User: The target is a PqqD family protein from Actinomycetes: MRVRRAPVLDEVVRGEEAVVLVQGQILRVSALAHSVRELTADWTDLGDLAVALAARHGEPEGDPVELLRAVVADLEAAGLVETESPSQP

The starting nanobody, numbered sequentially along its chain, is: QVQLVESGGGLVQVGGSLRLSCVVSGSVSIPGDMGWYRQAPGKRREMVADINGFGVTNYAGSVKGRFTISRDNAKKTSYLQMNNVKPEDTGVYYCRLDDYGGYWGQGTQVTVSS

Modelled complex:
Amino acid sequence: MRVRRAPVLDEVVRGEEAVVLVQGQILRVSALAHSVRELTADWTDLGDLAVALAARHGEPEGDPVELLRAVVADLEAAGLVETESPSQP
Amino acid sequence: QVQLVESGGGLVQVGGSLRLSCVVSGSVSIPGDMGWYRQAPGKRREMVADINGFGVTNYAGSVKGRFTISRDNAKKTSYLQMNNVKPEDTGVYYCRLDDYGGYWGQGTQVTVSS
């Protein structure tokens, strides 16, 4: 699975957080969610993203890829990221 | 608007267990840093545990090994599992979301009977 940040109508960054205007809604974007978007300007492998997030936010207990998959699913549902299956080499 | 609602407080015997829950609602994609604080009568509010959006945890020394913080991102919920409770654990427990300038829940009372 690869992840890329989705385009948004507007984004205001405040420190490590942001507020975005997407799909006609104003959403608050936490420091973790902002990091995901910042790190995925281009299509990025989920495993590589998990490593980068752990370096920035600490090593979680449990499987970091599975934790990130849940995060990515929520962000995709909110229109903040896009996902792509790995079937296109 | 972001709102936090705690639940699960009550009376518990020394050495017993309780599980507290905190649900985040409002225009939030994923809550970032969530935490639990407590305040005993006549004392200042103190940190108990926190957990970031990636699942990294931190504990006050007085609760480490007895309390476990966890979260369910799909439900935007933080949990505090309190095991082997002591009389000094008595107080009002508050959920906090540190992101977005900070939000507090209304608090839930935990009373440990000896």
């Amino acid at each position: 699975m690869r992840v890329r940040r989705a385009p948004v109508l507007d984004e205001v960054v405040r420190g490590e957080e942001a507020v975005v205007l997407v799909q006609g809604q104003i959403l608050r974007v936490s420091a973790l969610a902002h990091s995901v978007r910042e790190l995925t300007a281009d299509w990025t492998d989920l495993g590589d993203l998990a490593v980068a997030l752990a370096a920035r936010h600490g090593e979680p207990e449990g499987d970091p890829v599975e934790l990130l998959r849940a995060v990515v699913a929520d962000l995709e549902a909110a229109g903040l990221v896009e996902t792509e299956s790995p079937s296109q080499p | 608007q972001v709102q936090l609602v705690e639940s699960g407080g009550g009376l518990v015997q020394v050495g017993g267990s309780l599980r507290l829950s905190c649900v985040v609602s409002g225009s939030v994609s994923i809550p970032g840093d969530m935490g639990w604080y407590r305040q005993a009568p006549g004392k200042r509010r103190e940190m108990v545990a926190d957990i970031n959006g990636f699942g990294v945890t931190n504990y006050a020394g007085s609760v480490k090994g007895r309390f476990t913080i966890s979260r369910d991102n799909a439900k935007k919920t933080s949990y505090l599992q309190m095991n082997n409770v002591k009389p000094e654990d008595t107080g009002v427990y508050y959920c906090r979301l540190d992101d977005y300038g900070g939000y507090w829940g209304q608090g839930t009372q935990v009373t440990v009977s000896s």

Advisor: All structures and outcomes here are computed predictions, not measurements.

User: Binder Gly55 grazes target Pro60 and Glu61. With isoleucine in its place, would the binder hold more firmly?

Advisor: No, less firmly, by prediction, so the starting design remains the reference. No reliable pose emerges to explain why.

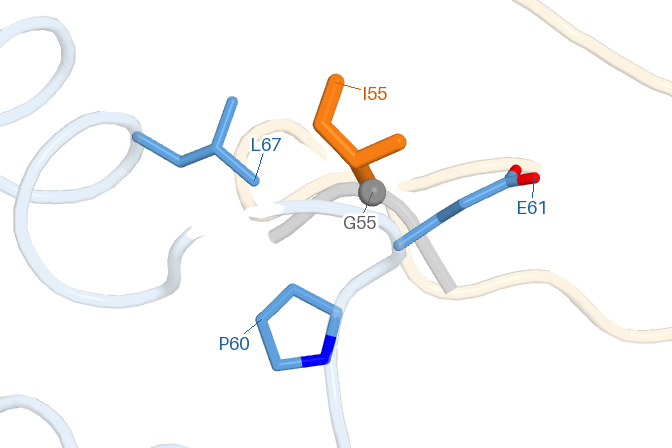
Isoleucine (orange) in place of Gly55 (gray), with target Pro60, Glu61 and Leu67 (blue). Only one of the repeated predictions is pictured each time, with dashes for its possible hydrogen bonds; the description keeps to bonds found in a majority of the models.

User: Say tryptophan goes in place of Phe54, which sits against target Leu32, Leu53, Ala54, Pro60, Pro64 and Leu68. Gain, loss or no real change?

Advisor: A predicted gain, making this variant the reference. Tryptophan keeps those contacts, adds target Ala50 and hydrogen-bonds to the Gly58 backbone. The larger ring probably fills this hydrophobic pocket better.

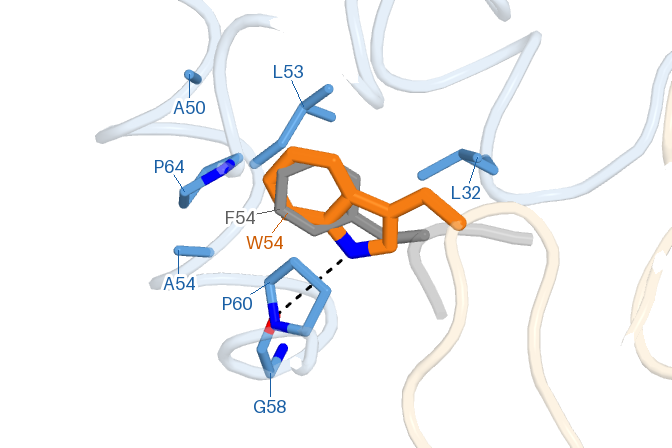
Tryptophan in place of Phe54, with target Leu32, Ala50, Leu53 and Gly58.

User: Is valine in place of Gly55, with phenylalanine in place of Tyr100, bad news? The tyrosine contacts target Glu17, Ala18, Arg28 and Val29.

Advisor: Yes, predicted binding suffers badly. The pose is uncertain, and neither swap can be blamed alone.

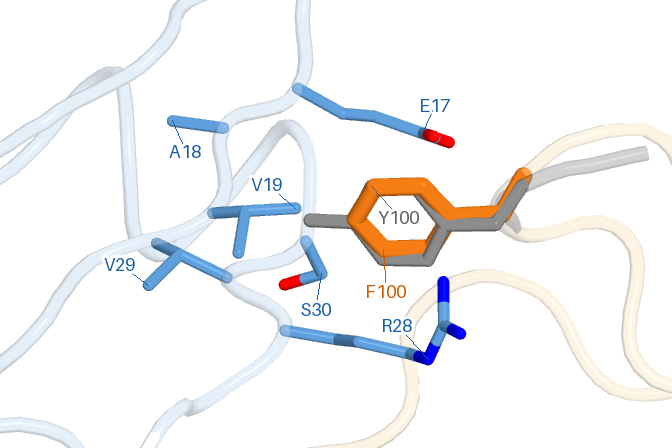
Phenylalanine in place of Tyr100, with target Glu17, Val19 and Arg28.

User: Would proline in place of Gly32, which brushes target Ser30, plus valine in place of Gly55, give a firmer hold?

Advisor: Yes, a firmer predicted hold, and both swaps join the reference. Pro32 makes no stable target contact, while Val55 meets target Leu67 and forms a backbone hydrogen bond with Glu61. Since valine also appears in the previous, losing variant, its effect may depend on context, perhaps on proline stiffening CDR1.

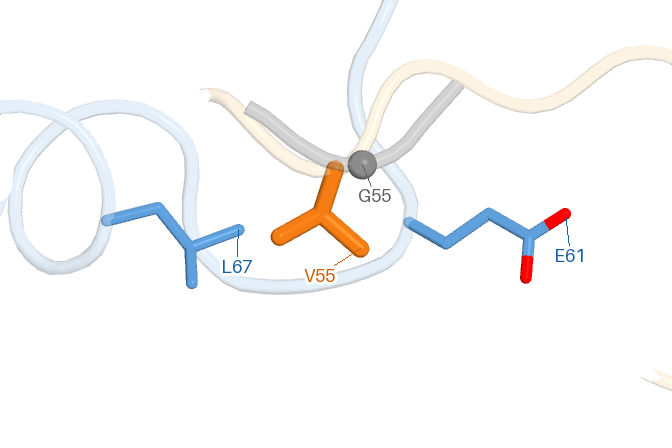
Valine in place of Gly55, with target Glu61 and Leu67.

User: Say glutamate replaces Ile30 and isoleucine replaces Trp54. Ile30 touches target Leu27 and Leu80 and pairs backbones with Arg28 and Ser30; Trp54 occupies the pocket. Gain, loss or neither?

Advisor: A large predicted loss, with no dependable pose. A charge beside leucines and an underfilled pocket are both plausible causes.

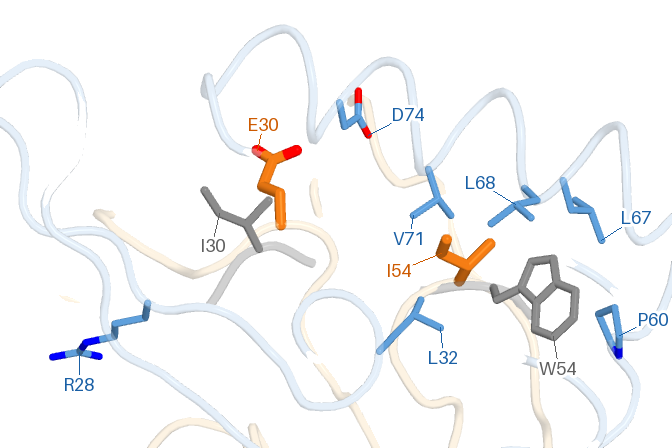
Glutamate in place of Ile30 and isoleucine in place of Trp54, overlaid on the reference pose with target Arg28, Leu32 and Leu68.

User: Is arginine in place of Tyr59, with aspartate in place of Tyr100, bad news? Tyr59 skims target Glu61; Tyr100 rests on target Val19 and Arg28.

Advisor: Yes, modelled binding drops sharply. Arg59 forms a salt bridge with target Glu61, and Asp100 with target Arg28, but the pose shifts and binder Val55 loses its Glu61 and Leu67 contacts. The charge pairs apparently cannot repay the lost packing and backbone bonding.

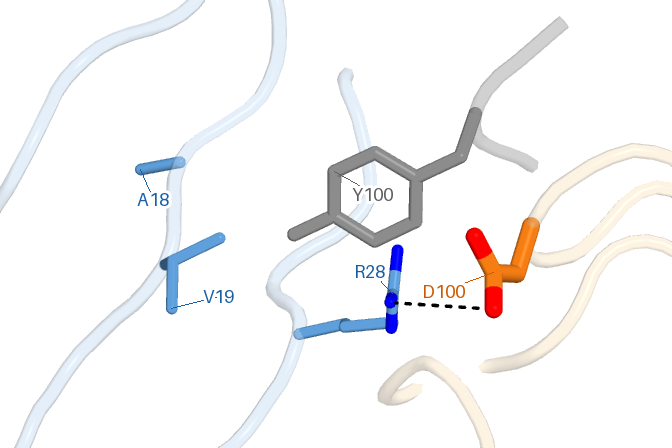
Aspartate in place of Tyr100, with target Ala18, Val19 and Arg28.

User: Would tyrosine in place of Ile30, beside target Leu27 and Leu80, and glutamate in place of Tyr100, beside target Val19 and Arg28, hold more firmly?

Advisor: No, far less firmly in the prediction, which settles on no pose. Tyrosine may crowd its site, or glutamate may sacrifice useful ring packing.

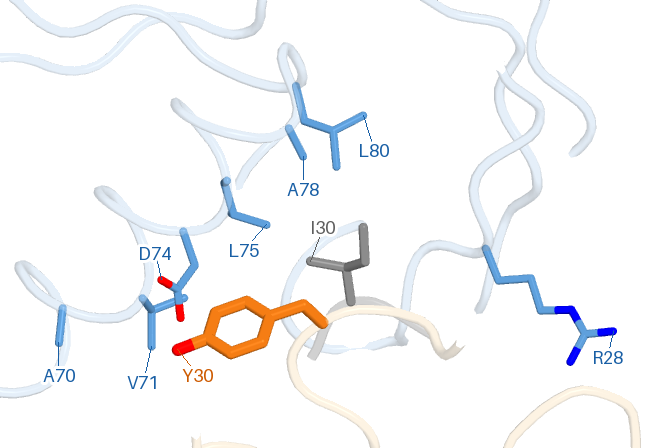
Tyrosine in place of Ile30, overlaid on the reference pose with target Asp74, Leu75 and Leu80.

User: Say leucine replaces Val56, which lies along target His57, Gly58 and Pro60, and tryptophan replaces Tyr100. Gain, loss or no real change?

Advisor: A large computed loss. Either larger side chain might fit poorly, but without a trustworthy pose that is conjecture.

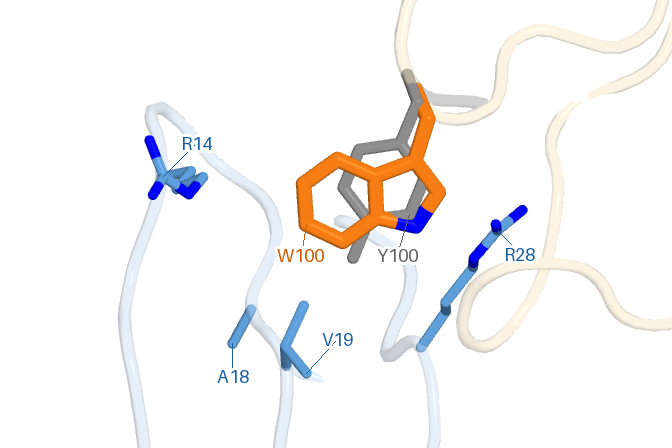
Tryptophan in place of Tyr100, overlaid on the reference pose with target Arg14, Val19 and Arg28.

User: Is isoleucine in place of Val55, which contacts target Glu61 and Leu67, bad news?

Advisor: Yes, predicted binding suffers greatly, and the placement is unclear. Isoleucine now trails both glycine and valine here, suggesting little room beside this target loop.

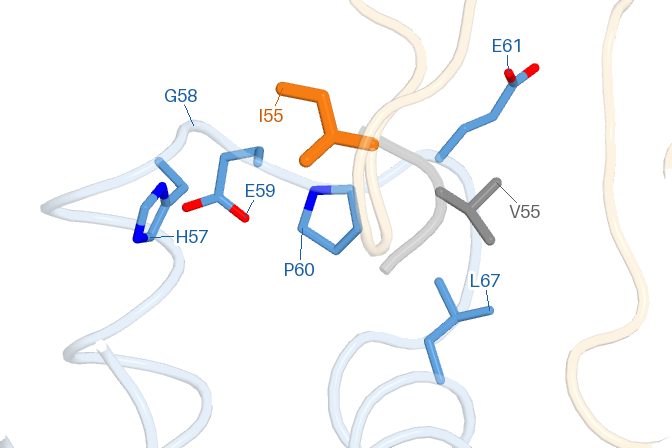
Isoleucine in place of Val55, with target Pro60, Glu61 and Leu67.

User: Would aspartate in place of Gly53 and asparagine in place of Tyr59 hold more firmly? Gly53 just reaches target Leu32 and Val71; Tyr59 grazes target Glu61.

Advisor: No, the expected hold is much weaker. No clear pose emerges, though aspartate's charge may be unwelcome among hydrophobic neighbors.

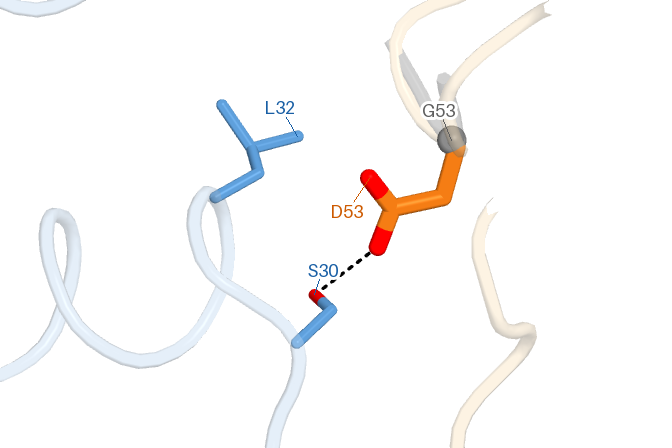
Aspartate in place of Gly53, with target Ser30 and Leu32.

User: Say tyrosine replaces that same Gly53, and aspartate replaces Tyr103, which hydrogen-bonds to target Arg28. Gain, loss or neither?

Advisor: A heavy predicted loss, with the pose unresolved. Position 53 may need glycine's small size, but neither variant changes it alone.

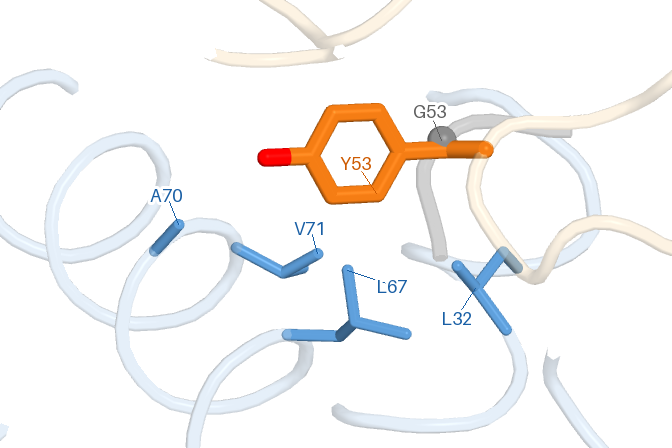
Tyrosine in place of Gly53, with target Leu32, Leu67 and Val71.

User: Is glycine in place of both Ser29 and Ile30 bad news? Both contact target Arg28 and Ser30, and the isoleucine also meets Leu27 and Leu80.

Advisor: Yes, computed binding suffers. Gly29 pairs backbones with target Arg28 and Ser30, but Gly30 makes only glancing contact. Lost hydrophobic packing or a floppier loop could be responsible.

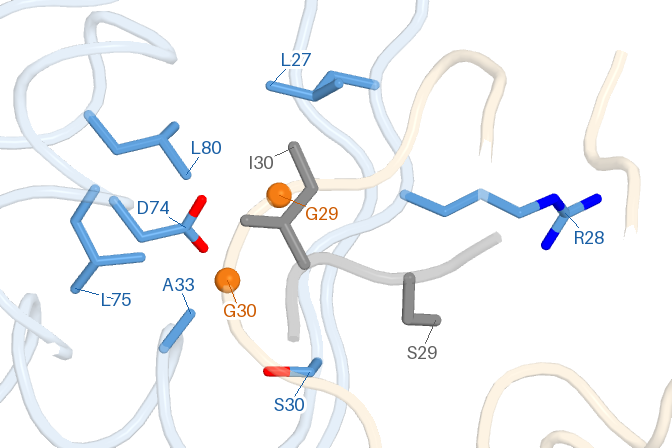
Glycines in place of Ser29 and Ile30, with target Leu27, Arg28, Ser30 and Leu80.

User: Would leucine in place of Pro31 and phenylalanine in place of Tyr100 hold more firmly? The proline's backbone hydrogen-bonds to target Ser30; the tyrosine touches target Val19 and Arg28.

Advisor: Yes, more firmly as modelled, and this variant becomes the reference. Leu31 keeps that bond and adds packing against target Val71, Asp74 and Leu75. Phe100 keeps the tyrosine's partners and adds target Arg14, Glu17 and Ala18, with a backbone hydrogen bond to Glu17. Broader packing probably helps, though the credit cannot be divided.

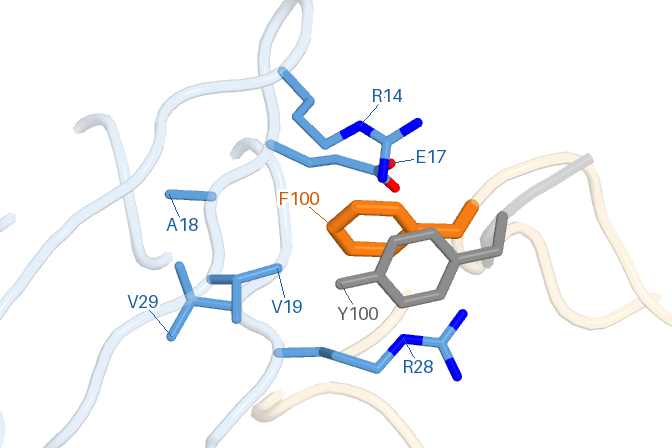
Phenylalanine in place of Tyr100, with target Arg14, Glu17, Ala18, Val19 and Arg28.

User: Say valine replaces Ile30, now against target Ala78 and Leu80, and alanine replaces Leu31, against the helix bearing target Val71. Gain, loss or no real change?

Advisor: A large predicted loss. Both keep their backbone bonds, and Val30 touches target Leu75 and Leu80, but Ala31 no longer reaches the helix. Backbone bonding seems insufficient without side-chain bulk.

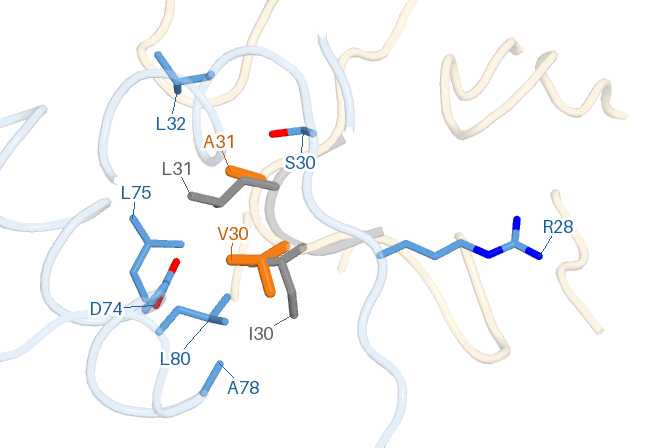
Valine in place of Ile30 and alanine in place of Leu31, with target Asp74, Leu75 and Leu80.

User: Is aspartate in place of that Leu31 bad news, together with methionine in place of Phe100, which covers the target strands around Val19 and Arg28?

Advisor: Yes, predicted binding falls. Asp31 sits beside target Asp74, where like charges probably repel, and loses target Val71 and Leu75. Met100 misses target Arg14 and Ala18, and binder Ile30 loses its backbone pairing. Any of these may contribute.

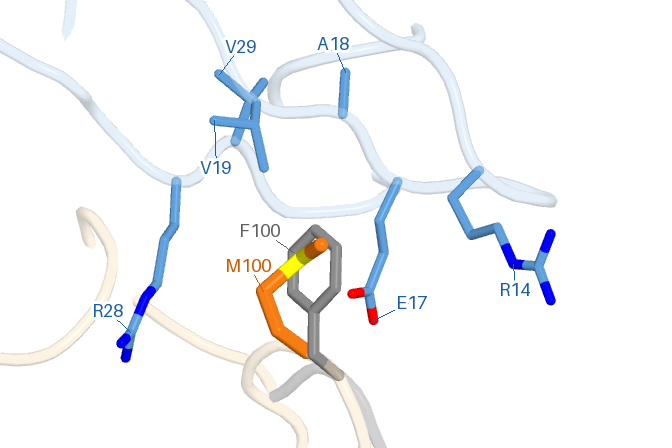
Methionine in place of Phe100, with target Glu17, Val19 and Arg28.

User: Would leucine in place of Trp54, in the pocket, and tyrosine in place of Val56, along target Gly58, Glu59 and Pro60, hold more firmly?

Advisor: No, far less firmly by prediction, with no credible pose. Leucine may underfill the pocket, or tyrosine may crowd the loop.

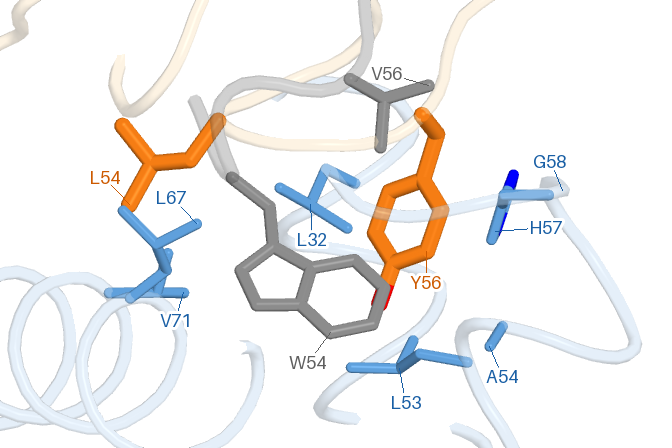
Leucine in place of Trp54 and tyrosine in place of Val56, with target Leu32, Leu53 and Gly58.

User: Which design is best overall?

Advisor: The reference carrying Leu31, Pro32, Trp54, Val55 and Phe100, which has a confidently modelled interface and far better predicted binding than the start: QVQLVESGGGLVQVGGSLRLSCVVSGSVSILPDMGWYRQAPGKRREMVADINGWVVTNYAGSVKGRFTISRDNAKKTSYLQMNNVKPEDTGVYYCRLDDFGGYWGQGTQVTVSS

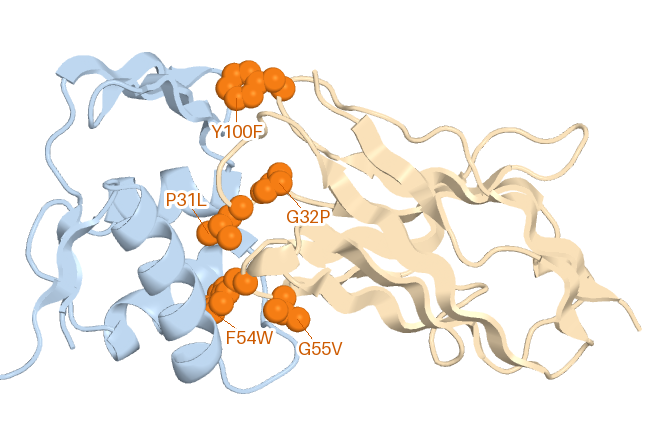
The final complex, target pale blue and binder pale orange, with changed side chains as orange spheres.

User: What does this target want from a binder?

Advisor: The predictions favor fitted hydrophobic side chains supported by backbone hydrogen bonds. In CDR2, that means tryptophan at 54, the only improvement isolated by a single swap, in the pocket around target Leu32, Leu53 and Leu68, with compact valines at 55 and 56 along the adjoining loop. In CDR1, bulky aliphatic Ile30 and Leu31 cover the target from Val71 to Leu80 while their backbones bond to target Ser30. In CDR3, phenylalanine at 100 spreads across the target's strands.

They disfavor isoleucine at binder position 55. On the less certain evidence of paired swaps, they also disfavor shrinking 30, 31 or 54, enlarging 53 or 56, and placing acidic residues at 30, 31 or 100, even when a salt bridge forms.